User: The target is a DUF1934 domain-containing protein from Paenibacillus: MNDSRKVRMTLESMQDGSSHIHTYEGEWFRKEKSIFIRYSEPAVEGDPKAGEVRTLLKYRQGELSIMRRGAIESEQLFVQGQKRIGRYQSSMTSFVLETETQLLSLQVPSDSGEKAEADLLPAQLPFTLEWEYELHVNDQMSGRFHIRLHIQGELNS

The starting design is a 94-residue minibinder: NKLIEFLKFLLKRELQPDVKAIIAYLVVKYWDKMSKDYIKQFYEQVKKVDGSVTEEEVLSWSKEDAQEFLEKYVGNEKLMKALARLLIKVLKEQ

Co-folded model of the target and the binder:
């Protein structure tokens, strides 16, 4: 993969004033009008059924897709202002997920807000992806989530 | 039981937002299968995140009441893991 860079990822998920933060190490790369980020969650040691999960995020204007493979297989698509149907499955069970996306934006740190245009992809790190959505599982149970994903170069840590 | 194995898998990992919603969905789905003892255990967990609920209130909840409550707290990973552990107990007695 030409032009890929190692990154540190900080995923903050927020709901009703509480937040949870997860960190991952992964790779960032670009292709024309798309940003790709991939990372993995390792298998749980000592548990043969808790295998590795590999994640690929693809962002382009107005659209974010998140695909998981391995112990979990899933695809979720977030399209600004729209509902989309995805799936979450494992060898054990499966669920239909529906997302309604209210916010999807890409932000760069310098002069925040002035350079964060949907059509312009950052040529450099760091940057933040932010999205907000409502989630239904098998047409029932809803939750509202606000996610901020901060991507920064690992070499400057 | 495949669902029990799934819940055990989830308990060993960090929970993504969609996974927390799946756990909450399953708790609501099996609400009417819970004995009074299990609903009391549910109360012991939810009172840690919302001190305004009482045991008598929770014991009187319908499936819809439980759903409405859980929608407010679905983002709480600690609560969702505790409820997944409770659901495993419920499922083992089915």
């Amino acid at each position: 993969m030409n032009d890929s860079r190692k990154v540190r990822m900080t995923l903050e998920s927020m709901q009703d004033g509480s937040s949870h933060i997860h960190t991952y190490e992964g790779e960032w790369f670009r292709k024309e009008k798309s940003i790709f980020i991939r990372y993995s969650e390792p298998a749980v040691e000592g548990d043969p059924k808790a295998g590795e999960v590999r994640t690929l995020l693809k962002y382009r204007q107005g659209e974010l897709s998140i695909m998981r493979r391995g112990a979990i297989e899933s695809e979720q698509l977030f399209v600004q202002g729209q509902k989309r149907i995805g799936r979450y499955q494992s060898s054990m069970t499966s669920f239909v997920l529906e997302t309604e996306t209210q916010l999807l934006s890409l932000q760069v740190p310098s002069d925040s807000g002035e350079k964060a245009e949907a059509d312009l992809l950052p040529a450099q790190l760091p940057f933040t992806l932010e999205w907000e959505y409502e989630l239904h599982v098998n047409d029932q149970m809803s939750g509202r989530f606000h996610i901020r994903l901060h991507i920064q170069g690992e070499l400057n840590s | 039981n495949k669902l029990i194995e799934f819940l055990k898998f989830l308990l060993k990992r960090e929970l993504q937002p969609d996974v927390k919603a799946i756990i909450a969905y399953l708790v609501v789905k099996y609400w009417d299968k819970m004995s009074k003892d299990y609903i009391k255990q549910f109360y012991e967990q939810v009172k840690k995140v919302d001190g305004s609920v009482t045991e008598e209130e929770v014991l009187s909840w319908s499936k819809e009441d439980a759903q409405e409550f859980l929608e407010k707290y679905v983002g709480n990973e600690k609560l969702m893991k505790a409820l997944a552990r409770l659901l495993i107990k419920v499922l083992k007695e089915q």

Where do they meet?

Advisor: Binder helices 1, 2 and 5 lie against the target's strands and loops. Helix 2 covers a hydrophobic patch that includes target Tyr88, Phe95, Leu135 and Phe145, with target Arg68 nearby. Every structure and change in binding here is computed, not measured. Each step swaps binder residues in the baseline, the best design so far.

User: Is the variant with Pro17 to Arg and Leu26 to Ala predicted to bind more strongly?

Advisor: No, it appears weaker, so the baseline stays. In helix 2, Arg17 adds hydrogen bonds to target Gln76 and Tyr133, but Ala26 no longer reaches target Phe95. That lost hydrophobic contact may outweigh the gains.

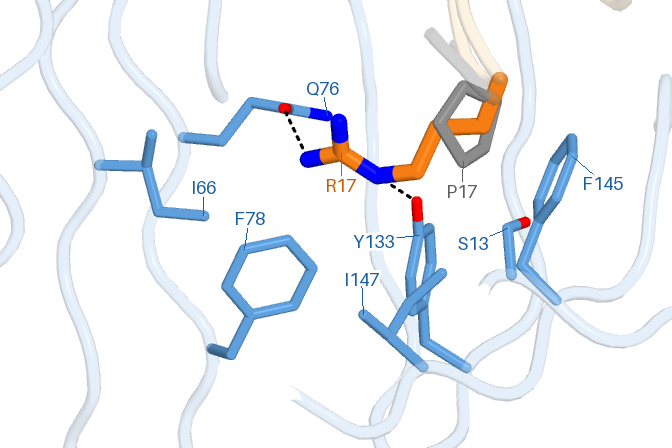
Pro17 to Arg, with the old side chain gray, the new one orange, and target residues including Gln76, Tyr133 and Phe145 blue. Each close-up shows one of several predicted models, with close polar atoms joined by dashes; a bond that most other predictions lack is treated as absent in the text.

User: With Phe6 to Leu and Asp18 to Trp, does it still hold on as well?

Advisor: No, far less well in the prediction. Leu6 in helix 1 keeps target Met92 but loses Tyr88, Thr93 and Phe95. Trp18 in helix 2 gives up the salt bridge to target Arg68. Either loss could be responsible.

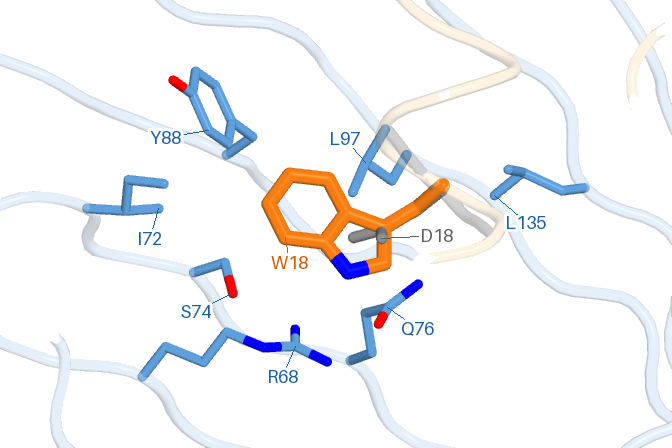
Asp18 to Trp beside target Arg68, Gln76 and Tyr88.

User: I'm curious whether Glu14 to Asp with Asp18 to Asn leaves the target bound more firmly.

Advisor: No, just as firmly by prediction, and neither is kept. Loop residue Asp14 retains the hydrogen bond to target His22. Asn18 trades the salt bridge for hydrogen bonds to target Gln76 and Tyr133, which may compensate.

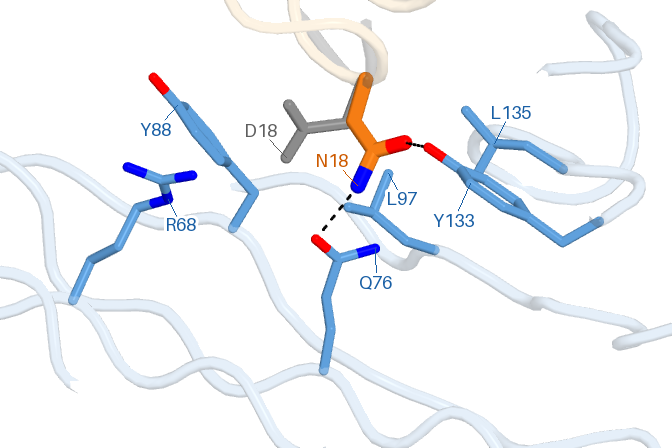
Asp18 to Asn among target Arg68, Gln76 and Tyr133.

User: What do Lys20 to Gln and Ala24 to Arg do to binding?

Advisor: Nothing notable is predicted, so the baseline stands. In helix 2, Lys20 only grazes the target, leaving little to lose. Arg24 exchanges contact with target Met141 for a hydrogen bond to the Ser142 backbone.

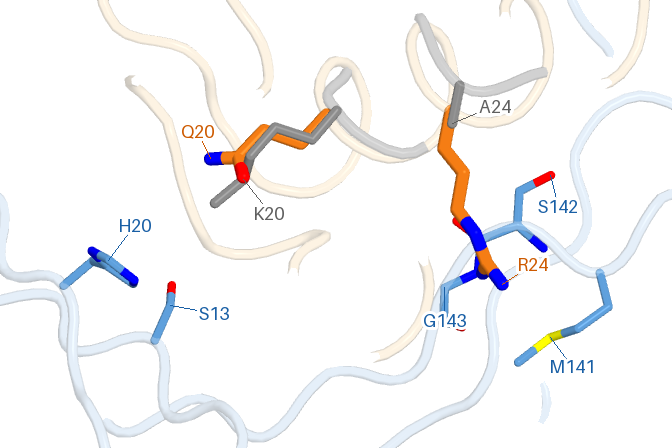
Ala24 to Arg and Lys20 to Gln near target Ser13, Met141 and Ser142.

User: Are Lys2 to Ile and Leu26 to Trp predicted to strengthen binding?

Advisor: No, it appears far weaker. Ile2 still touches target Met92, and Trp26 adds target Thr93 to its Phe95 contact. However, binder Ala21 loses target Leu135 and Phe145, so the bulky indole may displace helix 2.

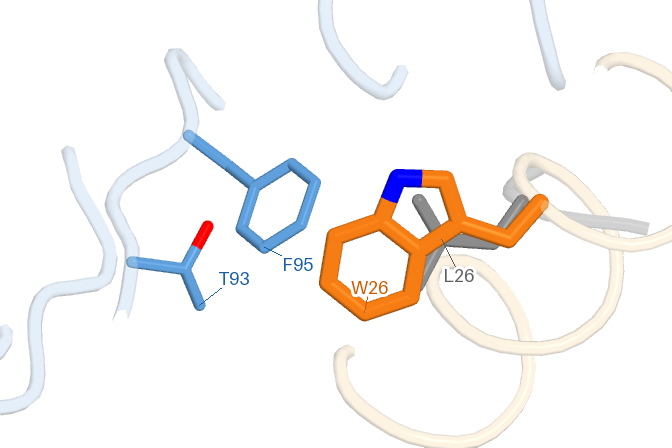
Leu26 to Trp beside target Thr93 and Phe95.

User: Does the hold survive Ile22 to Val and Glu77 to Lys?

Advisor: It is predicted to loosen. Val22 in helix 2 keeps target Phe95 and Val137 but loses Tyr88 and Leu97, probably underfilling the patch. Lys77 in helix 6 gains a hydrogen bond through its backbone to target His20, evidently without making up the difference.

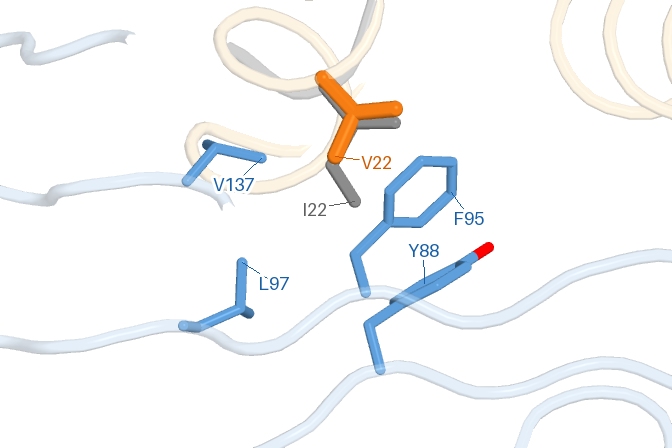
Ile22 to Val among target Tyr88, Phe95, Leu97 and Val137.

User: Would Gln16 to Trp with Ala21 to Phe leave the target more firmly bound?

Advisor: No, much less firmly in the model. Loop residue Trp16 moves its hydrogen bond from target Tyr24 to Tyr39. Phe21 touches more of the target than alanine does, yet binder Ile22 loses target Leu97 and binder Glu71 loses a hydrogen bond to target Ser142. The added bulk may wedge the surfaces apart.

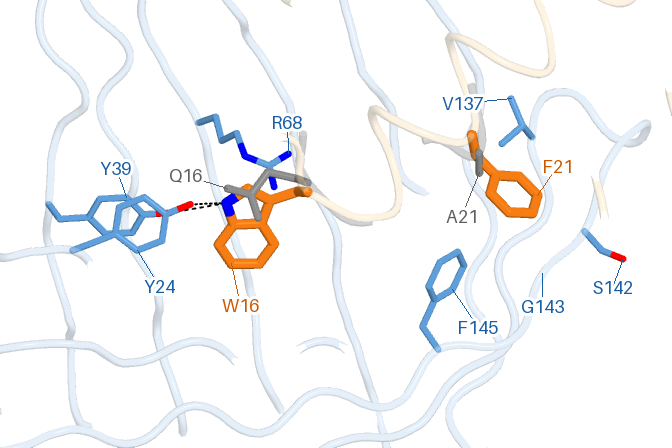
Ala21 to Phe and Gln16 to Trp near target Tyr24, Tyr39 and Phe145.

User: What is the effect of Arg13 to Met with Asp18 to Asn?

Advisor: Predicted binding weakens. Loop residue Met13 loses arginine's hydrogen bond to the target Gly51 backbone. Asn18 again lacks the salt bridge, and this time bonds to target Gln76 without Tyr133. Since Asn18 is tolerated alongside Asp14, suspicion falls on Met13 or the combination.

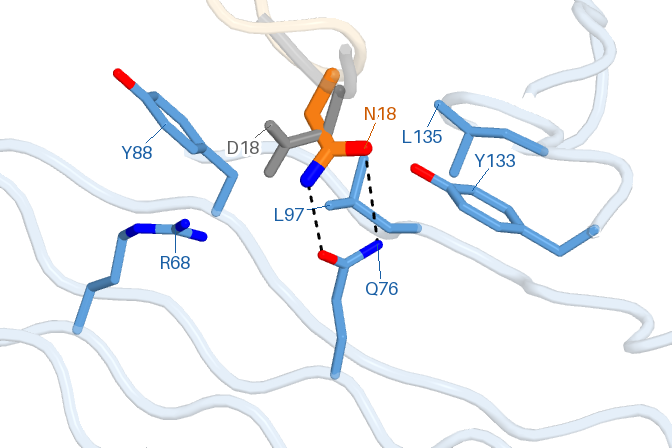
Asp18 to Asn beside target Arg68, Gln76 and Leu97.

User: Is binding predicted to be stronger with Glu5 to Lys and Lys72 to Gln?

Advisor: No, it appears weaker. Lys5 in helix 1 only brushes target Met92, which glutamate rests against, and binder Ala21 loses its hydrophobic contacts. Position 72 in helix 5 stays marginal. The charge reversal at 5 may contribute, but the cause is unclear.

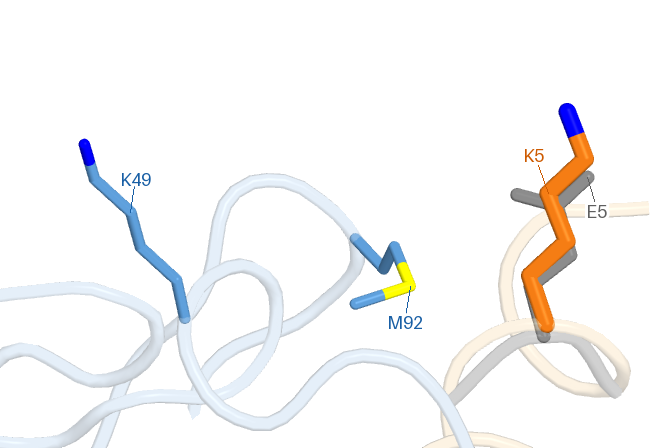
Glu5 to Lys near target Lys49 and Met92.

User: Does it hold on as well with Arg13 to Glu and Ala21 to Pro?

Advisor: No, the computed hold is far poorer. Glu13 loses the bond to target Gly51. Pro21 keeps target Leu135 and Phe145, but proline lacks the backbone NH a helix needs and may distort helix 2. Binder Pro17 and Val74 both lose target Phe145.

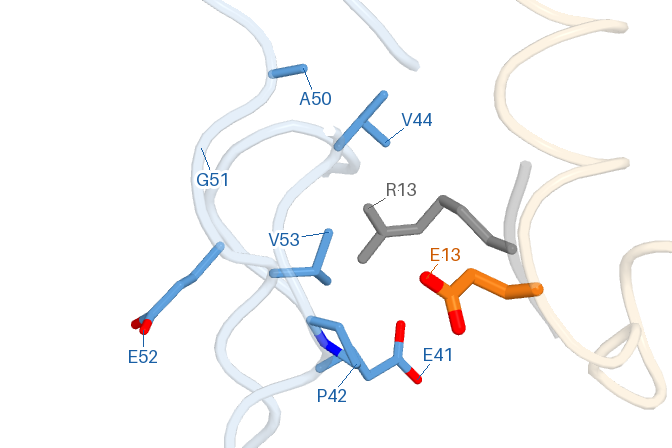
Arg13 to Glu near target Glu41, Pro42 and Gly51.

User: I wonder whether Leu10 to Val with Tyr25 to Gln makes for firmer binding.

Advisor: No, the prediction is level, and the baseline stays. Position 10 in helix 1 only skims target Tyr88 either way. Gln25 in helix 2 keeps target Val137 and Gln140 but loses Phe95, Met141 and the hydrogen bond to Asn138. New contacts from binder Val28 and Gln67 may offset that.

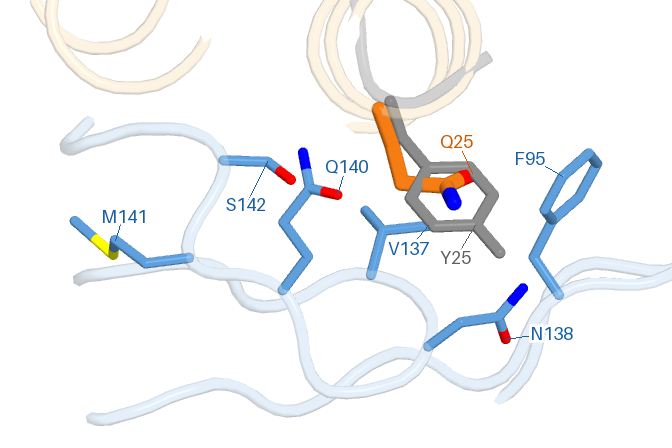
Tyr25 to Gln beside target Phe95, Val137, Asn138 and Gln140.

User: What do Arg13 to Trp and Gln16 to Lys do?

Advisor: They weaken predicted binding. Trp13 trades the bond to target Gly51 for contact with Ala43, Val53 and Ile72. Lys16 keeps its bond to target Tyr24 and adds a salt bridge to Glu41, though it also lies against positive Arg68. The contacts give no clear explanation.

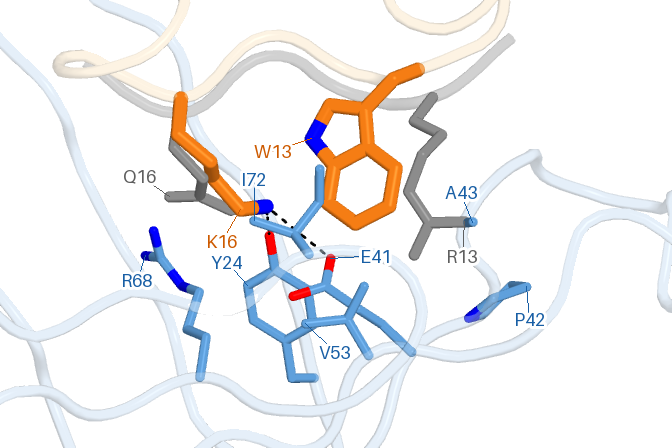
Arg13 to Trp and Gln16 to Lys near target Tyr24, Glu41, Val53 and Arg68.

User: Is the variant with Asp18 to Arg and Ala21 to Ser predicted to bind more strongly?

Advisor: No, it appears far weaker. Arg18 puts a positive charge beside target Arg68, probably turning attraction into repulsion. Ser21 bonds to the target Ser142 backbone but loses Phe145. Every replacement of Ala21 so far accompanies a large drop, though always with another swap.

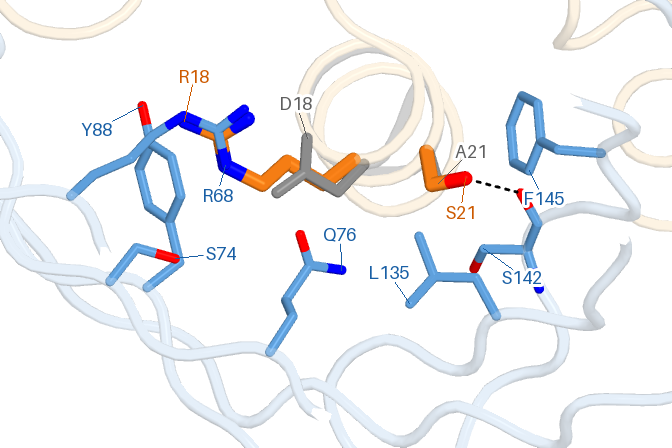
Asp18 to Arg and Ala21 to Ser near target Arg68, Ser142 and Phe145.

User: With Arg13 to Ser and Gln67 to Arg, does it hold on as before?

Advisor: Yes, just as well by prediction, though neither is carried forward. Ser13 has no lasting target contact, while Arg67 in helix 5 still touches target Met141. So the bond to target Gly51 seems dispensable, and its loss alone is unlikely to explain the earlier drops.

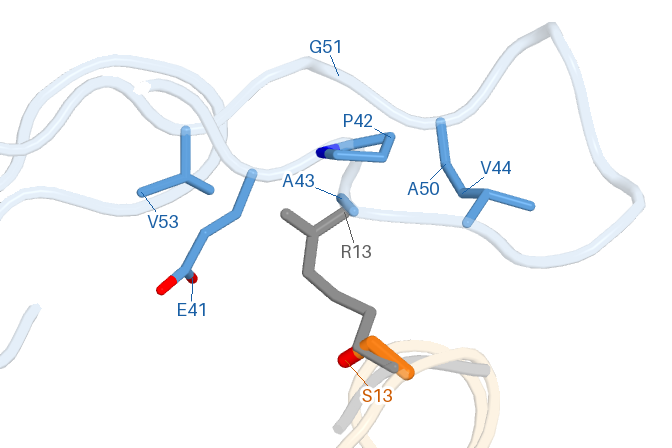
Arg13 to Ser near target Glu41, Gly51 and Val53.

User: Do Tyr25 to Asn and Leu26 to Pro leave the target bound more firmly?

Advisor: No, far less firmly in the model. Asn25 reaches only target Val137, and Pro26 loses target Phe95. Since glutamine is tolerated at 25, a proline disrupting helix 2 is the likelier culprit, although shorter asparagine may contribute.

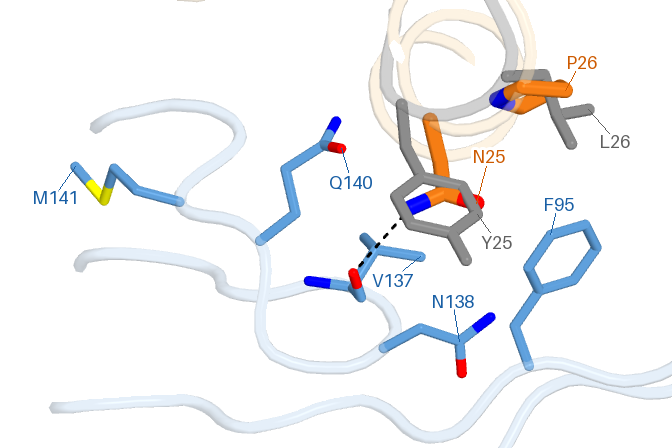
Tyr25 to Asn and Leu26 to Pro near target Phe95 and Val137.

User: What do Pro17 to Asp and Val19 to Glu do to binding?

Advisor: They strengthen predicted binding, and this becomes the baseline. Asp17 loses target Ile147, keeps Phe145 and hydrogen-bonds to Ser13. Where valine merely touches target Tyr88, Glu19 adds a hydrogen bond to it and a salt bridge to Arg68. Acidic side chains also generally suit a helix's first turn, as here. Either swap could supply the gain.

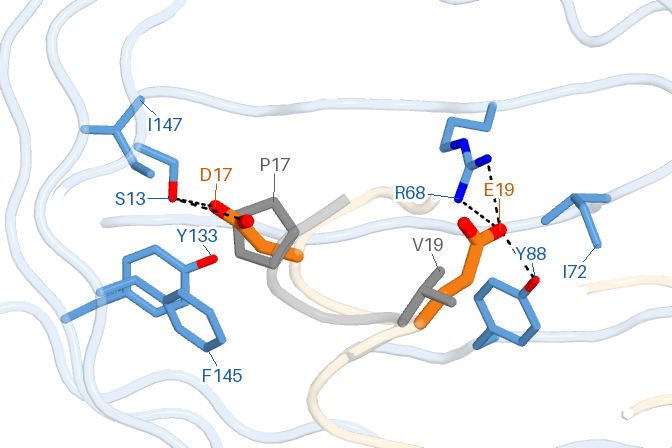
Pro17 to Asp and Val19 to Glu near target Ser13, Arg68 and Tyr88.

User: Are Lys2 to Glu and Lys20 to Ile predicted to improve on that?

Advisor: No, binding appears weaker, so both are dropped. Glu2 still touches target Met92 and position 20 remains peripheral. Binder Phe9 loses target Met92 and binder Ala21 loses target Leu135 and Ser142, suggesting a shifted fit whose cause is unclear.

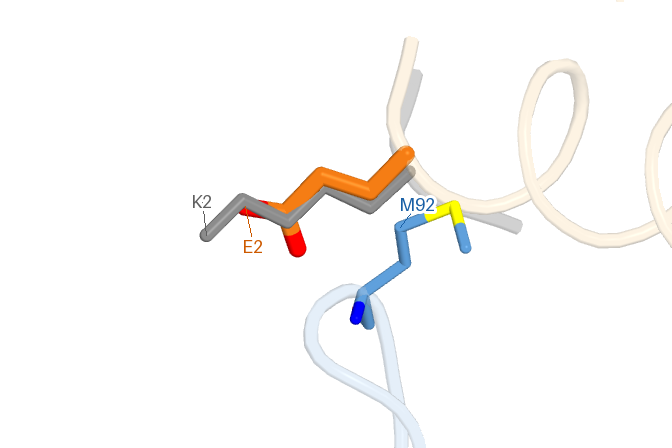
Lys2 to Glu beside target Met92.

User: Does it hold on as well with Glu19 to Asp and Lys92 to Glu?

Advisor: Yes, and even better by prediction, so both are kept. Shorter Asp19 lies less against target Tyr88 but preserves the hydrogen bond to it and the Arg68 salt bridge. Binder position 92 in helix 6 has no lasting target contact either way, so any effect there is probably indirect. Neither swap can take sole credit.

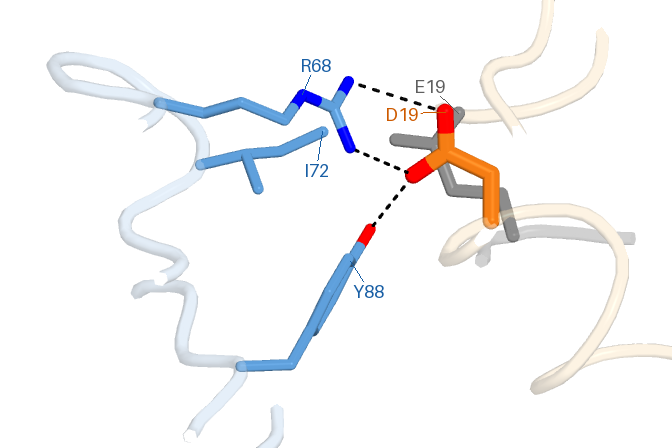
Glu19 to Asp near target Arg68, Ile72 and Tyr88.

User: Which design is best overall?

Advisor: That last one, with Pro17 to Asp, Val19 to Asp and Lys92 to Glu. Its modelled interface is confident, and it is predicted to bind far better than the start: NKLIEFLKFLLKRELQDDDKAIIAYLVVKYWDKMSKDYIKQFYEQVKKVDGSVTEEEVLSWSKEDAQEFLEKYVGNEKLMKALARLLIKVLEEQ

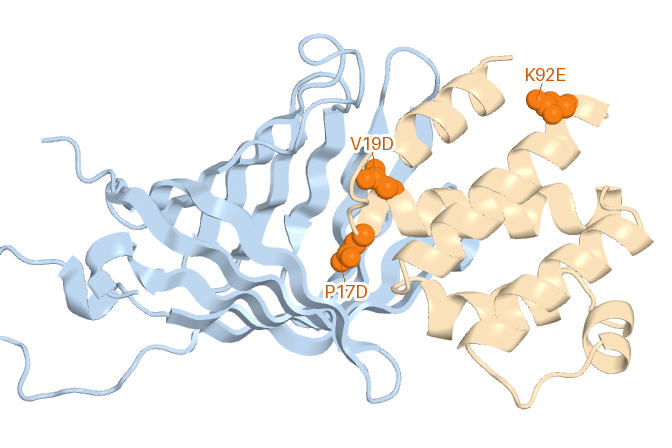
The final complex, with the target pale blue, the binder pale orange, and side chains that differ from the start as orange spheres.

User: What does this target want from a binder?

Advisor: The predictions favor an acidic start to helix 2. Binder Asp18 and Asp19 pair with target Arg68, Asp19 also bonds to target Tyr88, and Asp17 bonds to target Tyr133. They also favor a close hydrophobic fit: aromatic Phe6 against target Tyr88 and Phe95, small Ala21 against target Leu135 and Phe145, Ile22 filling the patch, and a medium-sized leucine at 26. Binder positions 24, 25 and 67 appear more forgiving.

Avoid positive charge at 17 or 18, bulky rings at 18, 21 or 26, proline within helix 2, and shrinking 6, 22 or 26. Because the swaps come in pairs, each of these preferences remains an inference.